# Side-chain replacements in a nanobody against bacterial chorismate mutase

Target, bacterial chorismate mutase: MLKPLLFNFGMLALLSGQALADTVLTEQNLSRLESALPQLAKIQQDDVGSLQHVRLQRHCDWPRHAREVRAQQQGKDYLVEVDKILASHQLNAAMFMELSAKGSWPVLESLQPVLSITRQTLPFLPQVQRQQAEQFLAQTDNMTTVIGPCLSDADKVALGQQRQRLINLATRLPGSILPAQAANLTP

Starting nanobody, numbered sequentially along the chain: QVQLVESGGGLVQPGGSLRLSCAASGFTFPLFVMSWVRQAPGEGFEWVSSISDDGKKKDGDSAKGRFTTSRDDAKNTLYLQMSNLQPEDTGVYYCATNDDDSEEVPDYSWGQGTQVTVSS

Backbone model:
Amino acid sequence: MLKPLLFNFGMLALLSGQALADTVLTEQNLSRLESALPQLAKIQQDDVGSLQHVRLQRHCDWPRHAREVRAQQQGKDYLVEVDKILASHQLNAAMFMELSAKGSWPVLESLQPVLSITRQTLPFLPQVQRQQAEQFLAQTDNMTTVIGPCLSDADKVALGQQRQRLINLATRLPGSILPAQAANLTP
Amino acid sequence: QVQLVESGGGLVQPGGSLRLSCAASGFTFPLFVMSWVRQAPGEGFEWVSSISDDGKKKDGDSAKGRFTTSRDDAKNTLYLQMSNLQPEDTGVYYCATNDDDSEEVPDYSWGQGTQVTVSS
């Protein structure tokens, strides 16, 4: 008699507390993303464009982020192919957006010396190189500002445990803005 | 391949002086902006100073009045003369340069760093 009652209360408590334990950064999800990489890499560079102009809005709604980022991209035909690839690896656009955003955090942390030098040396750069550096700073500042507040304690634990794996993964994604030197930095 | 090797760090008492060197190879050193960056224990990276290819300098707040950055293009060597060192100057000092091969993203090369310790 008590077990059915405790089970019902336990289920309600679990449903209301689901946000406390969850992280997208699981071994399974990282393996899914890694298995999708070879197929995602075949997508034409011109159709994806440079992601350096993509900006995130300030919220933690990952399905919404996925829609907003896709609205900034040119050409919709390759998005159908992306969705097929993701689905074949048990991923969807919202999961991919959250994994990619949060998974970039170790790279953003490793870039801090690069960001510092770049910001301070802007006046010495020729105009074209300066404009490229300003774009890089604007995007990394945007990513840091939006992603940081969205990291749970469970996310931070996973990011620490998977640091090198995530750095390697982030530098292999098509259209990555993150420089290869981030994989070699050791603060 | 770019190589940067820092040297000249060590243990010094408060008020002391050190001269750091960065030996560069694998690129045309006279054409590049060179920078010094440091990291104190448990802290983030702090930009210390930069010197352009034409010798123009920019110093961070912590370096002004105490540190002098210079370059010897004939020796492919960057220098940091530090004076009146204080315990807060303790950290690892790195030299760095931006690799122009990157078109969209700054691509820095830097060395292993040299340890500076200021204590009694």

All structures and changes in binding described here were predicted, and none was measured.

Design 1. The binder received S35G, D107S and Y108R. Its Ser35 had rested against target Ile117, and Asp107 had grazed target Gln181. Tyr108, in CDR3, had covered target Val114 and Ile117 and hydrogen-bonded to Thr118. Predicted binding was greatly reduced, and no reliable complex emerged. Putting a charge against this hydrophobic helical surface was a plausible cause, although the three replacements were not separated.

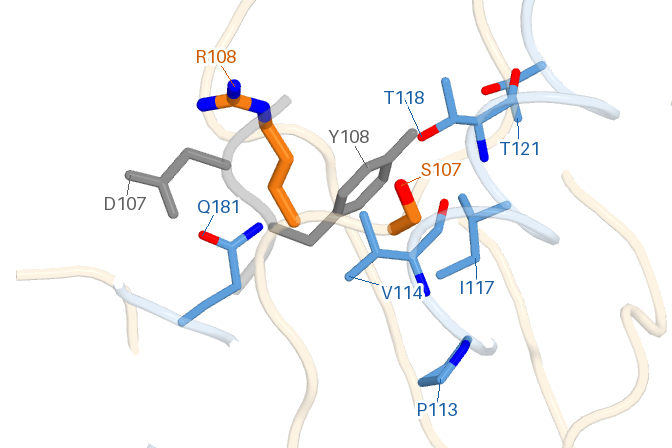
Y108R and D107S near target Val114, Ile117, Thr118 and Gln181, with old side chains gray, new ones orange and target residues blue. Throughout, dashed lines are the polar contacts of just the one model drawn; the text counts only contacts that most of the models share.

Design 2. K56P changed a CDR2 lysine at the edge of target Phe124, while Y108N removed the tyrosine lying on target Val114 and Ile117. The result was a much poorer predicted binder than the start, with no dependable placement. Asparagine probably could not supply the ring's nonpolar surface, and proline may also have strained CDR2.

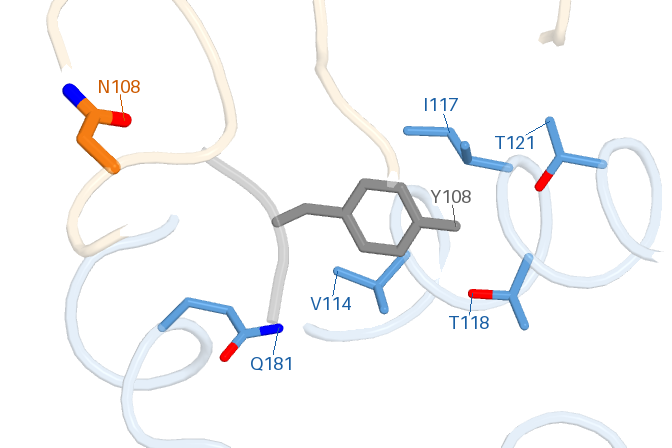
Y108N beside target Val114, Ile117 and Thr118.

Design 3. K58R was paired with D107K. Binder Lys58 had hydrogen-bonded to the backbone of target Gln120 and leaned on Phe124, while binder Asp107 had only brushed target Gln181. Predicted binding improved, and this design became the baseline. Arg58 kept the lysine's contacts, adding a hydrogen bond to the target's Gln120 side chain and packing against Pro123. Lys107 settled against target Gln181. Arginine's broad guanidinium group can donate hydrogen bonds in several directions, which may explain the gain, though either replacement could have contributed.

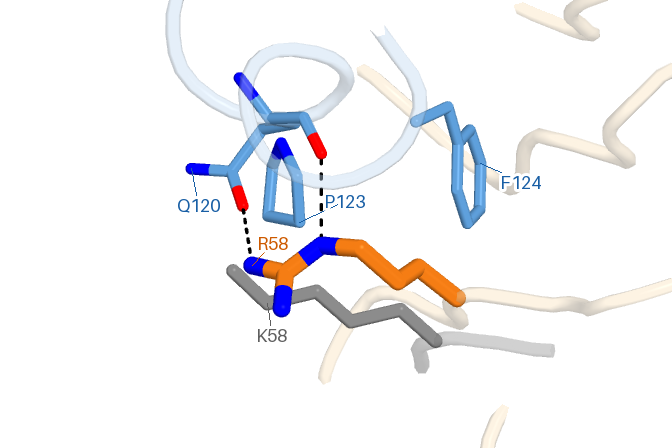
K58R with target Gln120, Pro123 and Phe124.

Design 4. V105T and Y108V altered CDR3, where Val105 had touched target Phe136 and Ile177, and Tyr108 had engaged target Val114, Ile117 and Thr118. The predicted effect was negative. Thr105 kept only the Phe136 contact. Val108 retained both hydrophobic partners but lost the hydrogen bond to Thr118, which binder Pro106 now touched. Valine seemed to preserve the tyrosine's nonpolar role, so the cost may have come from the missing bond or the more polar residue at 105.

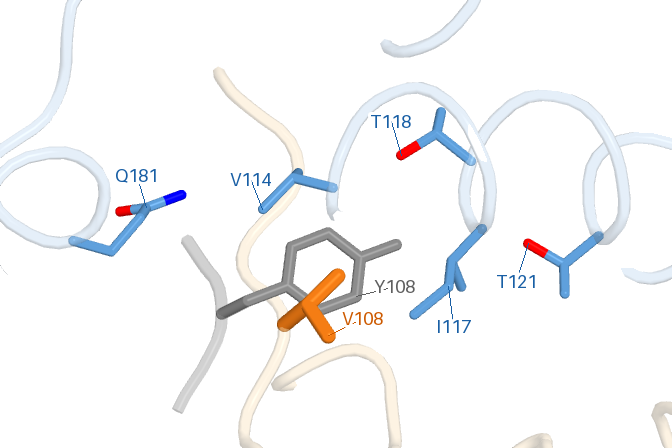
Y108V facing target Val114, Ile117 and Thr118.

Design 5. S52R replaced a CDR2 serine lying against target Phe124, and V105A shortened the valine touching target Phe136 and Ile177. The pair was predicted to be very harmful, and the binder could not be placed with confidence. Arginine may have been too large for the space beside Phe124, while alanine offered less hydrophobic surface.

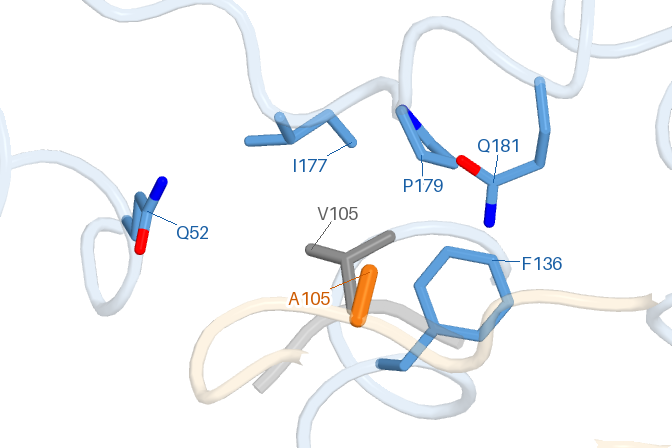
V105A near target Phe136, Ile177 and Pro179.

Design 6. S50L and R58T both fell in CDR2. Ser50 had lightly touched target Thr121 and Phe124, and Arg58 had held target Gln120, Pro123 and Phe124. Predicted binding fell far below the baseline, leaving no trustworthy structure. Threonine was probably too short to reproduce the arginine's hydrogen bonds, and leucine may have added crowding.

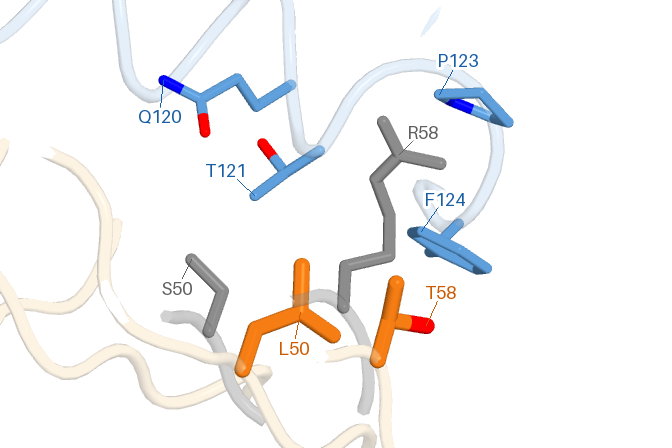
R58T and S50L with target Gln120, Thr121, Pro123 and Phe124.

Design 7. S50Q and S52F enlarged two binder serines, the first skimming target Thr121 and Phe124 and the second packed against Phe124. The predicted effect was strongly negative, with no convincing arrangement of the chains. Arg58 was still present, which suggested that at least one of these serine positions had little room for bulk, even for a ring that might have paired with Phe124.

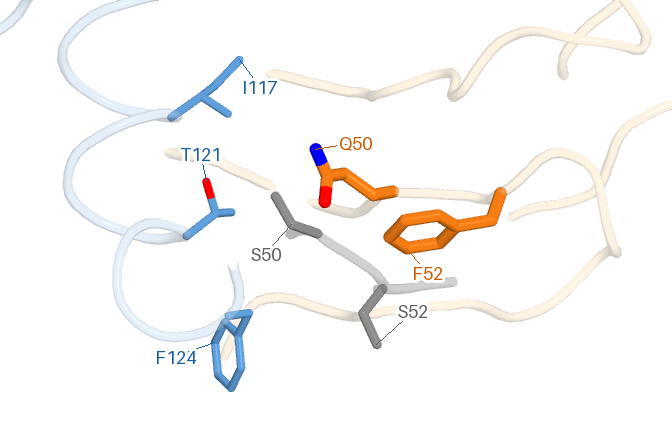
S50Q and S52F near target Ile117, Thr121 and Phe124.

Design 8. I51N and R58N replaced an isoleucine in marginal contact with target Phe124 and the arginine bonded to target Gln120. This was a far poorer predicted binder, and its contacts could not be assigned. Asparagine lacks arginine's reach, and losing the hydrophobic Ile51 may also have disturbed the nanobody's own packing.

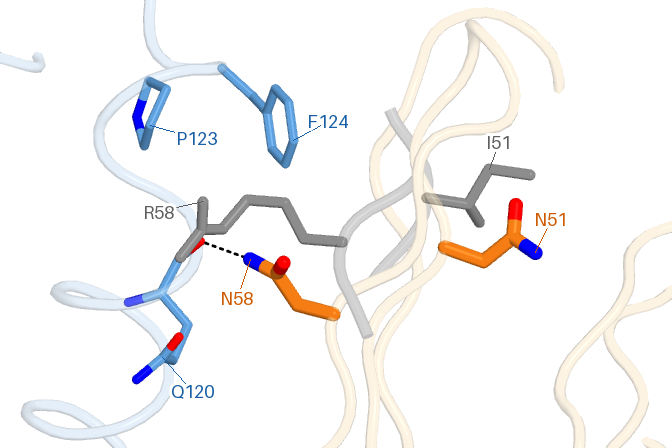
R58N and I51N beside target Gln120, Pro123 and Phe124.

Design 9. V105T was combined with K107G. In the baseline, Val105 lay against target Phe136 and Ile177, and Lys107 against target Gln181. Predicted binding was sharply reduced, and no credible complex formed. Glycine may have cost the Gln181 contact and loosened CDR3, although its effect could not be separated from that of the threonine.

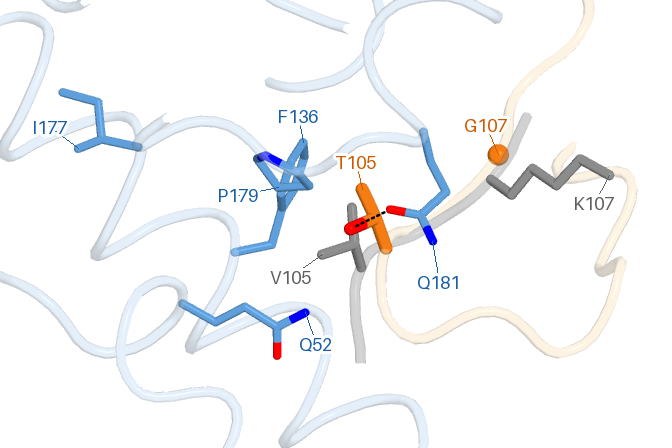
V105T and K107G with target Phe136, Ile177 and Gln181.

Design 10. S50G removed the small side chain near target Thr121 and Phe124, and R58Y put a ring in place of the arginine spanning target Gln120, Pro123 and Phe124. Together they were predicted to be severely harmful, and the binder's position was unresolved. Tyrosine presumably could not match arginine's bonding geometry, while glycine may have made the strand less stable.

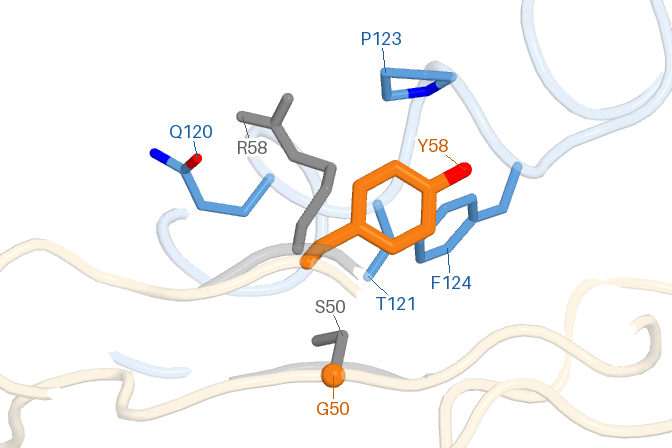
R58Y and S50G near target Gln120, Thr121, Pro123 and Phe124.

Design 11. The replacements were K56R and D99H. Binder Lys56 had only grazed target Phe124, and Asp99 in CDR3 had no lasting target contact. This was a better predicted binder, and both replacements joined the baseline. Arg56 packed against target Phe124 and hydrogen-bonded to the backbone of Pro123, while binder Glu104 gained contact with target Gln132. His99 found no steady partner. The arginine offered the more direct explanation, but an indirect effect of removing the charge at 99 remained possible.

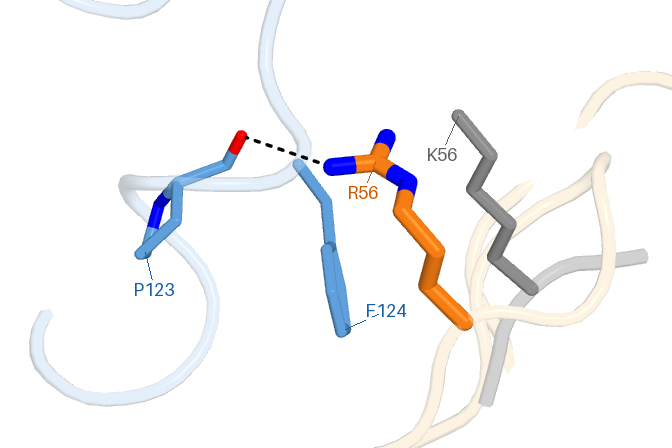
K56R beside target Pro123 and Phe124.

Design 12. S35V changed a CDR1 serine in light contact with target Ile117 and Thr121, and R58M replaced the arginine engaging target Gln120 and Phe124. Predicted binding dropped steeply, and no reliable pose was found. Methionine is long but cannot donate side-chain hydrogen bonds, suggesting that length alone was insufficient at 58. The branched valine may have interfered as well.

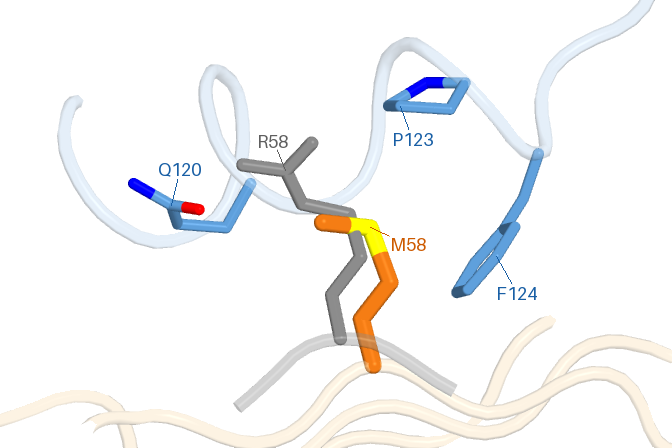
R58M with target Gln120, Pro123 and Phe124.

Design 13. R58K restored lysine where arginine had engaged target Gln120 and Phe124, and P106F replaced a CDR3 proline resting on target Phe136. The predicted effect was large and negative. In a shifted pose, Phe106 reached target Thr118, Gln132, Ala133 and Phe136. Lys58 still touched Phe124 and bonded to the Gln120 side chain, but not its backbone. Binder Tyr94, Glu104 and Val105 lost their respective contacts with target Pro187, Gln132 and Phe136. These losses apparently outweighed the ring's new packing.

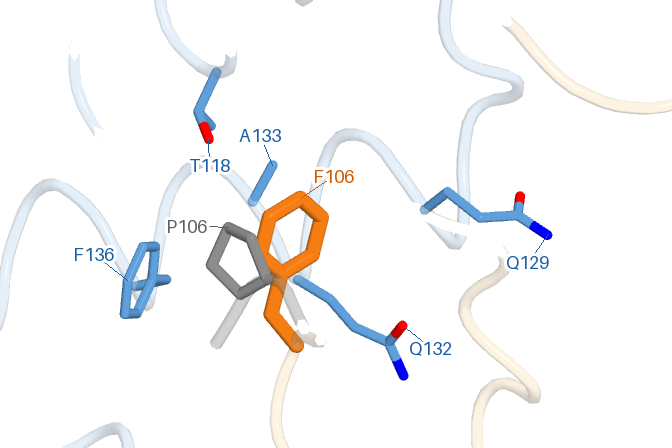
P106F among target Thr118, Gln132, Ala133 and Phe136.

Design 14. D100L, P106Y and Y108V all lay in CDR3. Asp100 had lacked a steady target partner, Pro106 had touched target Phe136, and Tyr108 had covered target Val114 and Ile117. Predicted binding was improved, and all three entered the baseline. The pose shifted, with Tyr106 packing against target Thr118, Gln129, Gln132, Ala133 and Phe136. Its hydroxyl bonded to Thr118 and its backbone to target Gln181. Leu100 met target Gln129 and Gln132, while Val108 kept only Val114. Binder Asn98 gained a hydrogen bond to target Thr121 and contact with Leu125, although binder Tyr94, Glu104 and Val105 lost their contacts. Tyrosine's combination of ring and hydroxyl may have anchored the loop and made a smaller residue at 108 acceptable, but no replacement was tested alone.

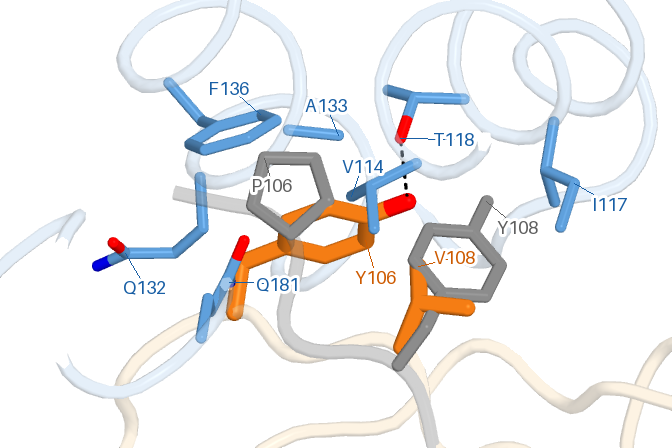
P106Y and Y108V with target Val114, Thr118, Gln132, Phe136 and Gln181.

Design 15. K57T replaced a CDR2 lysine that scarcely reached target Phe124, and V105T a valine now without a steady target partner. Predicted binding was essentially unchanged, so the baseline stayed. Thr57 remained peripheral, Thr105 touched target Ala180, and binder Val33 gained target Leu125. Neither replaced position seemed to carry much of this interface.

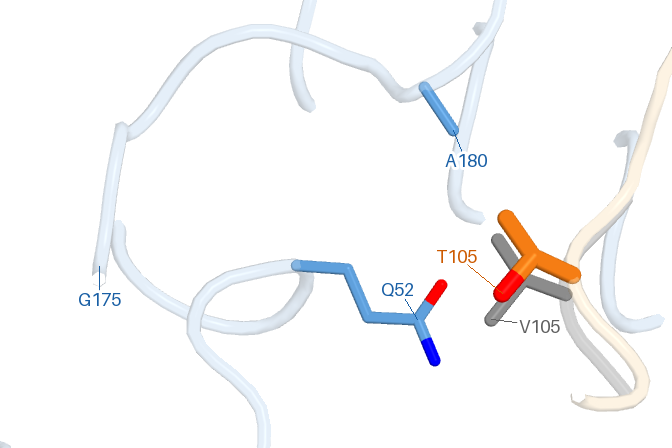
V105T near target Gln52, Gly175 and Ala180.

Design 16. D54K was tried with K57T and V105T. Of the old residues, only Lys57 had even brushed the target, at Phe124. The set was predicted to be harmless but brought no gain and was not kept. Lys54 and Thr105 made no lasting contacts, Thr57 grazed Phe124, and binder Val33 again met target Leu125. The charge reversal was probably tolerated because position 54 lay outside the interface.

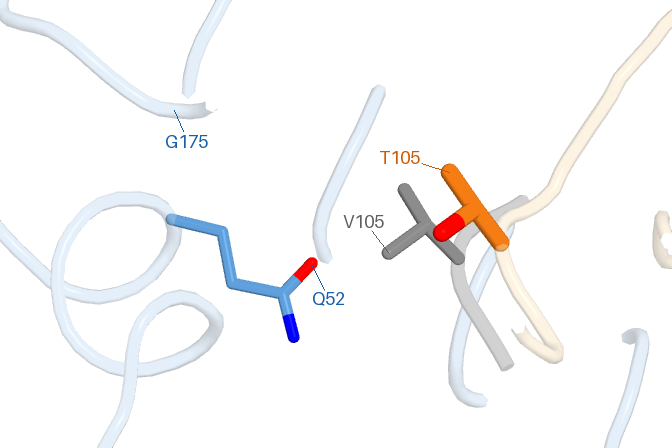
V105T with target Gln52 and Gly175.

Design 17. D53S and V105T changed two binder residues that had no persistent target contact. The predicted effect was about neutral, and the baseline held. Ser53 stayed unengaged, Thr105 touched target Ile177, and binder Val33 reached target Leu125. The threonine's changing partners suggested a loosely held edge of the interface.

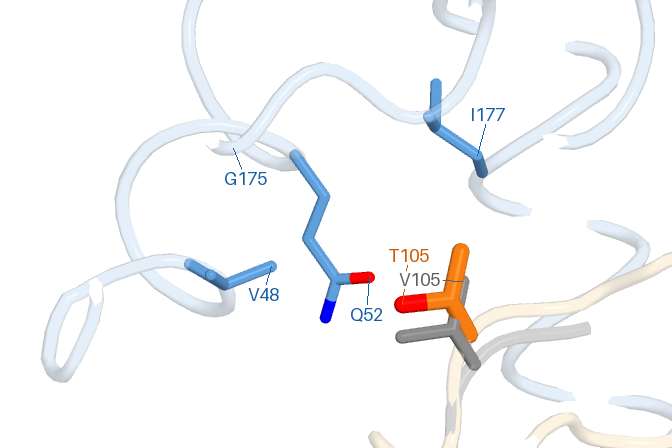
V105T near target Val48, Gln52, Gly175 and Ile177.

Design 18. F32Y in CDR1 accompanied D53S and V105T, all at positions lacking steady target contact. This was neither a better nor a poorer predicted binder, and it was not adopted. Tyr32 and Ser53 found no partner, and Thr105 only skimmed target Ala180. Binder Val33 once more touched target Leu125, a contact that apparently added little.

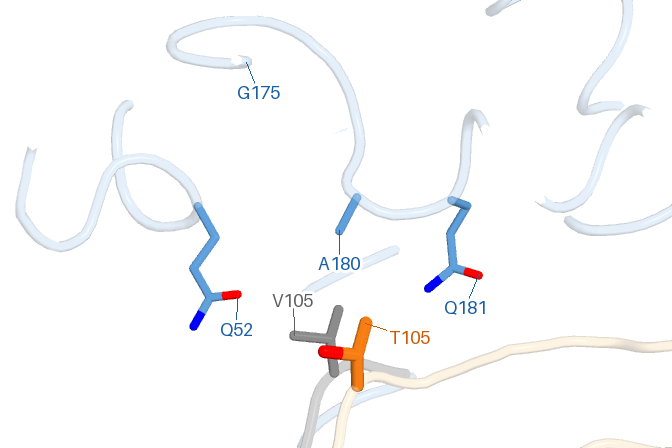
V105T beside target Gln52, Gly175, Ala180 and Gln181.

The best overall was design 14, carrying K56R, K58R, D99H, D100L, P106Y, D107K and Y108V. It was a far better predicted binder than the start, with moderate confidence in the modelled interface.

Final sequence: QVQLVESGGGLVQPGGSLRLSCAASGFTFPLFVMSWVRQAPGEGFEWVSSISDDGRKRDGDSAKGRFTTSRDDAKNTLYLQMSNLQPEDTGVYYCATNHLDSEEVYKVSWGQGTQVTVSS

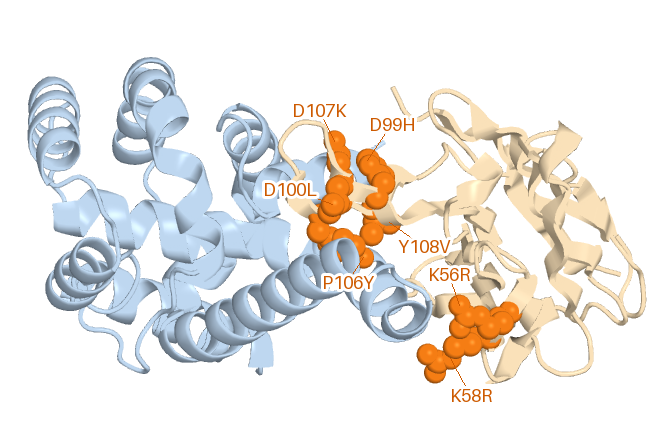
The final complex, with the target pale blue, the binder pale orange and side chains that differ from the start as orange spheres.

Around target Gln120 and Phe124, the predictions favored arginines at binder positions 56 and 58, which combine reach, flat packing surface and hydrogen-bond donors. Small serines were favored at 50 and 52. Every design that replaced Arg58 or enlarged those serines had much lower predicted binding, although each carried more than one replacement.

In CDR3, the favored combination was tyrosine at 106 bridging target Thr118 and the Gln129 to Phe136 stretch, leucine at 100 beside it, and Asn98 bonding to target Thr121. The target's Pro113, Val114 and Ile117 called for hydrophobic cover, supplied by binder Val108 and framework Val37, Phe45 and Trp110. The predictions argued against charged or small polar residues at 108 and, less directly, glycine at 107. In the final pose, binder positions 32, 53, 54, 57 and 105 tolerated the replacements tried but offered no predicted gain.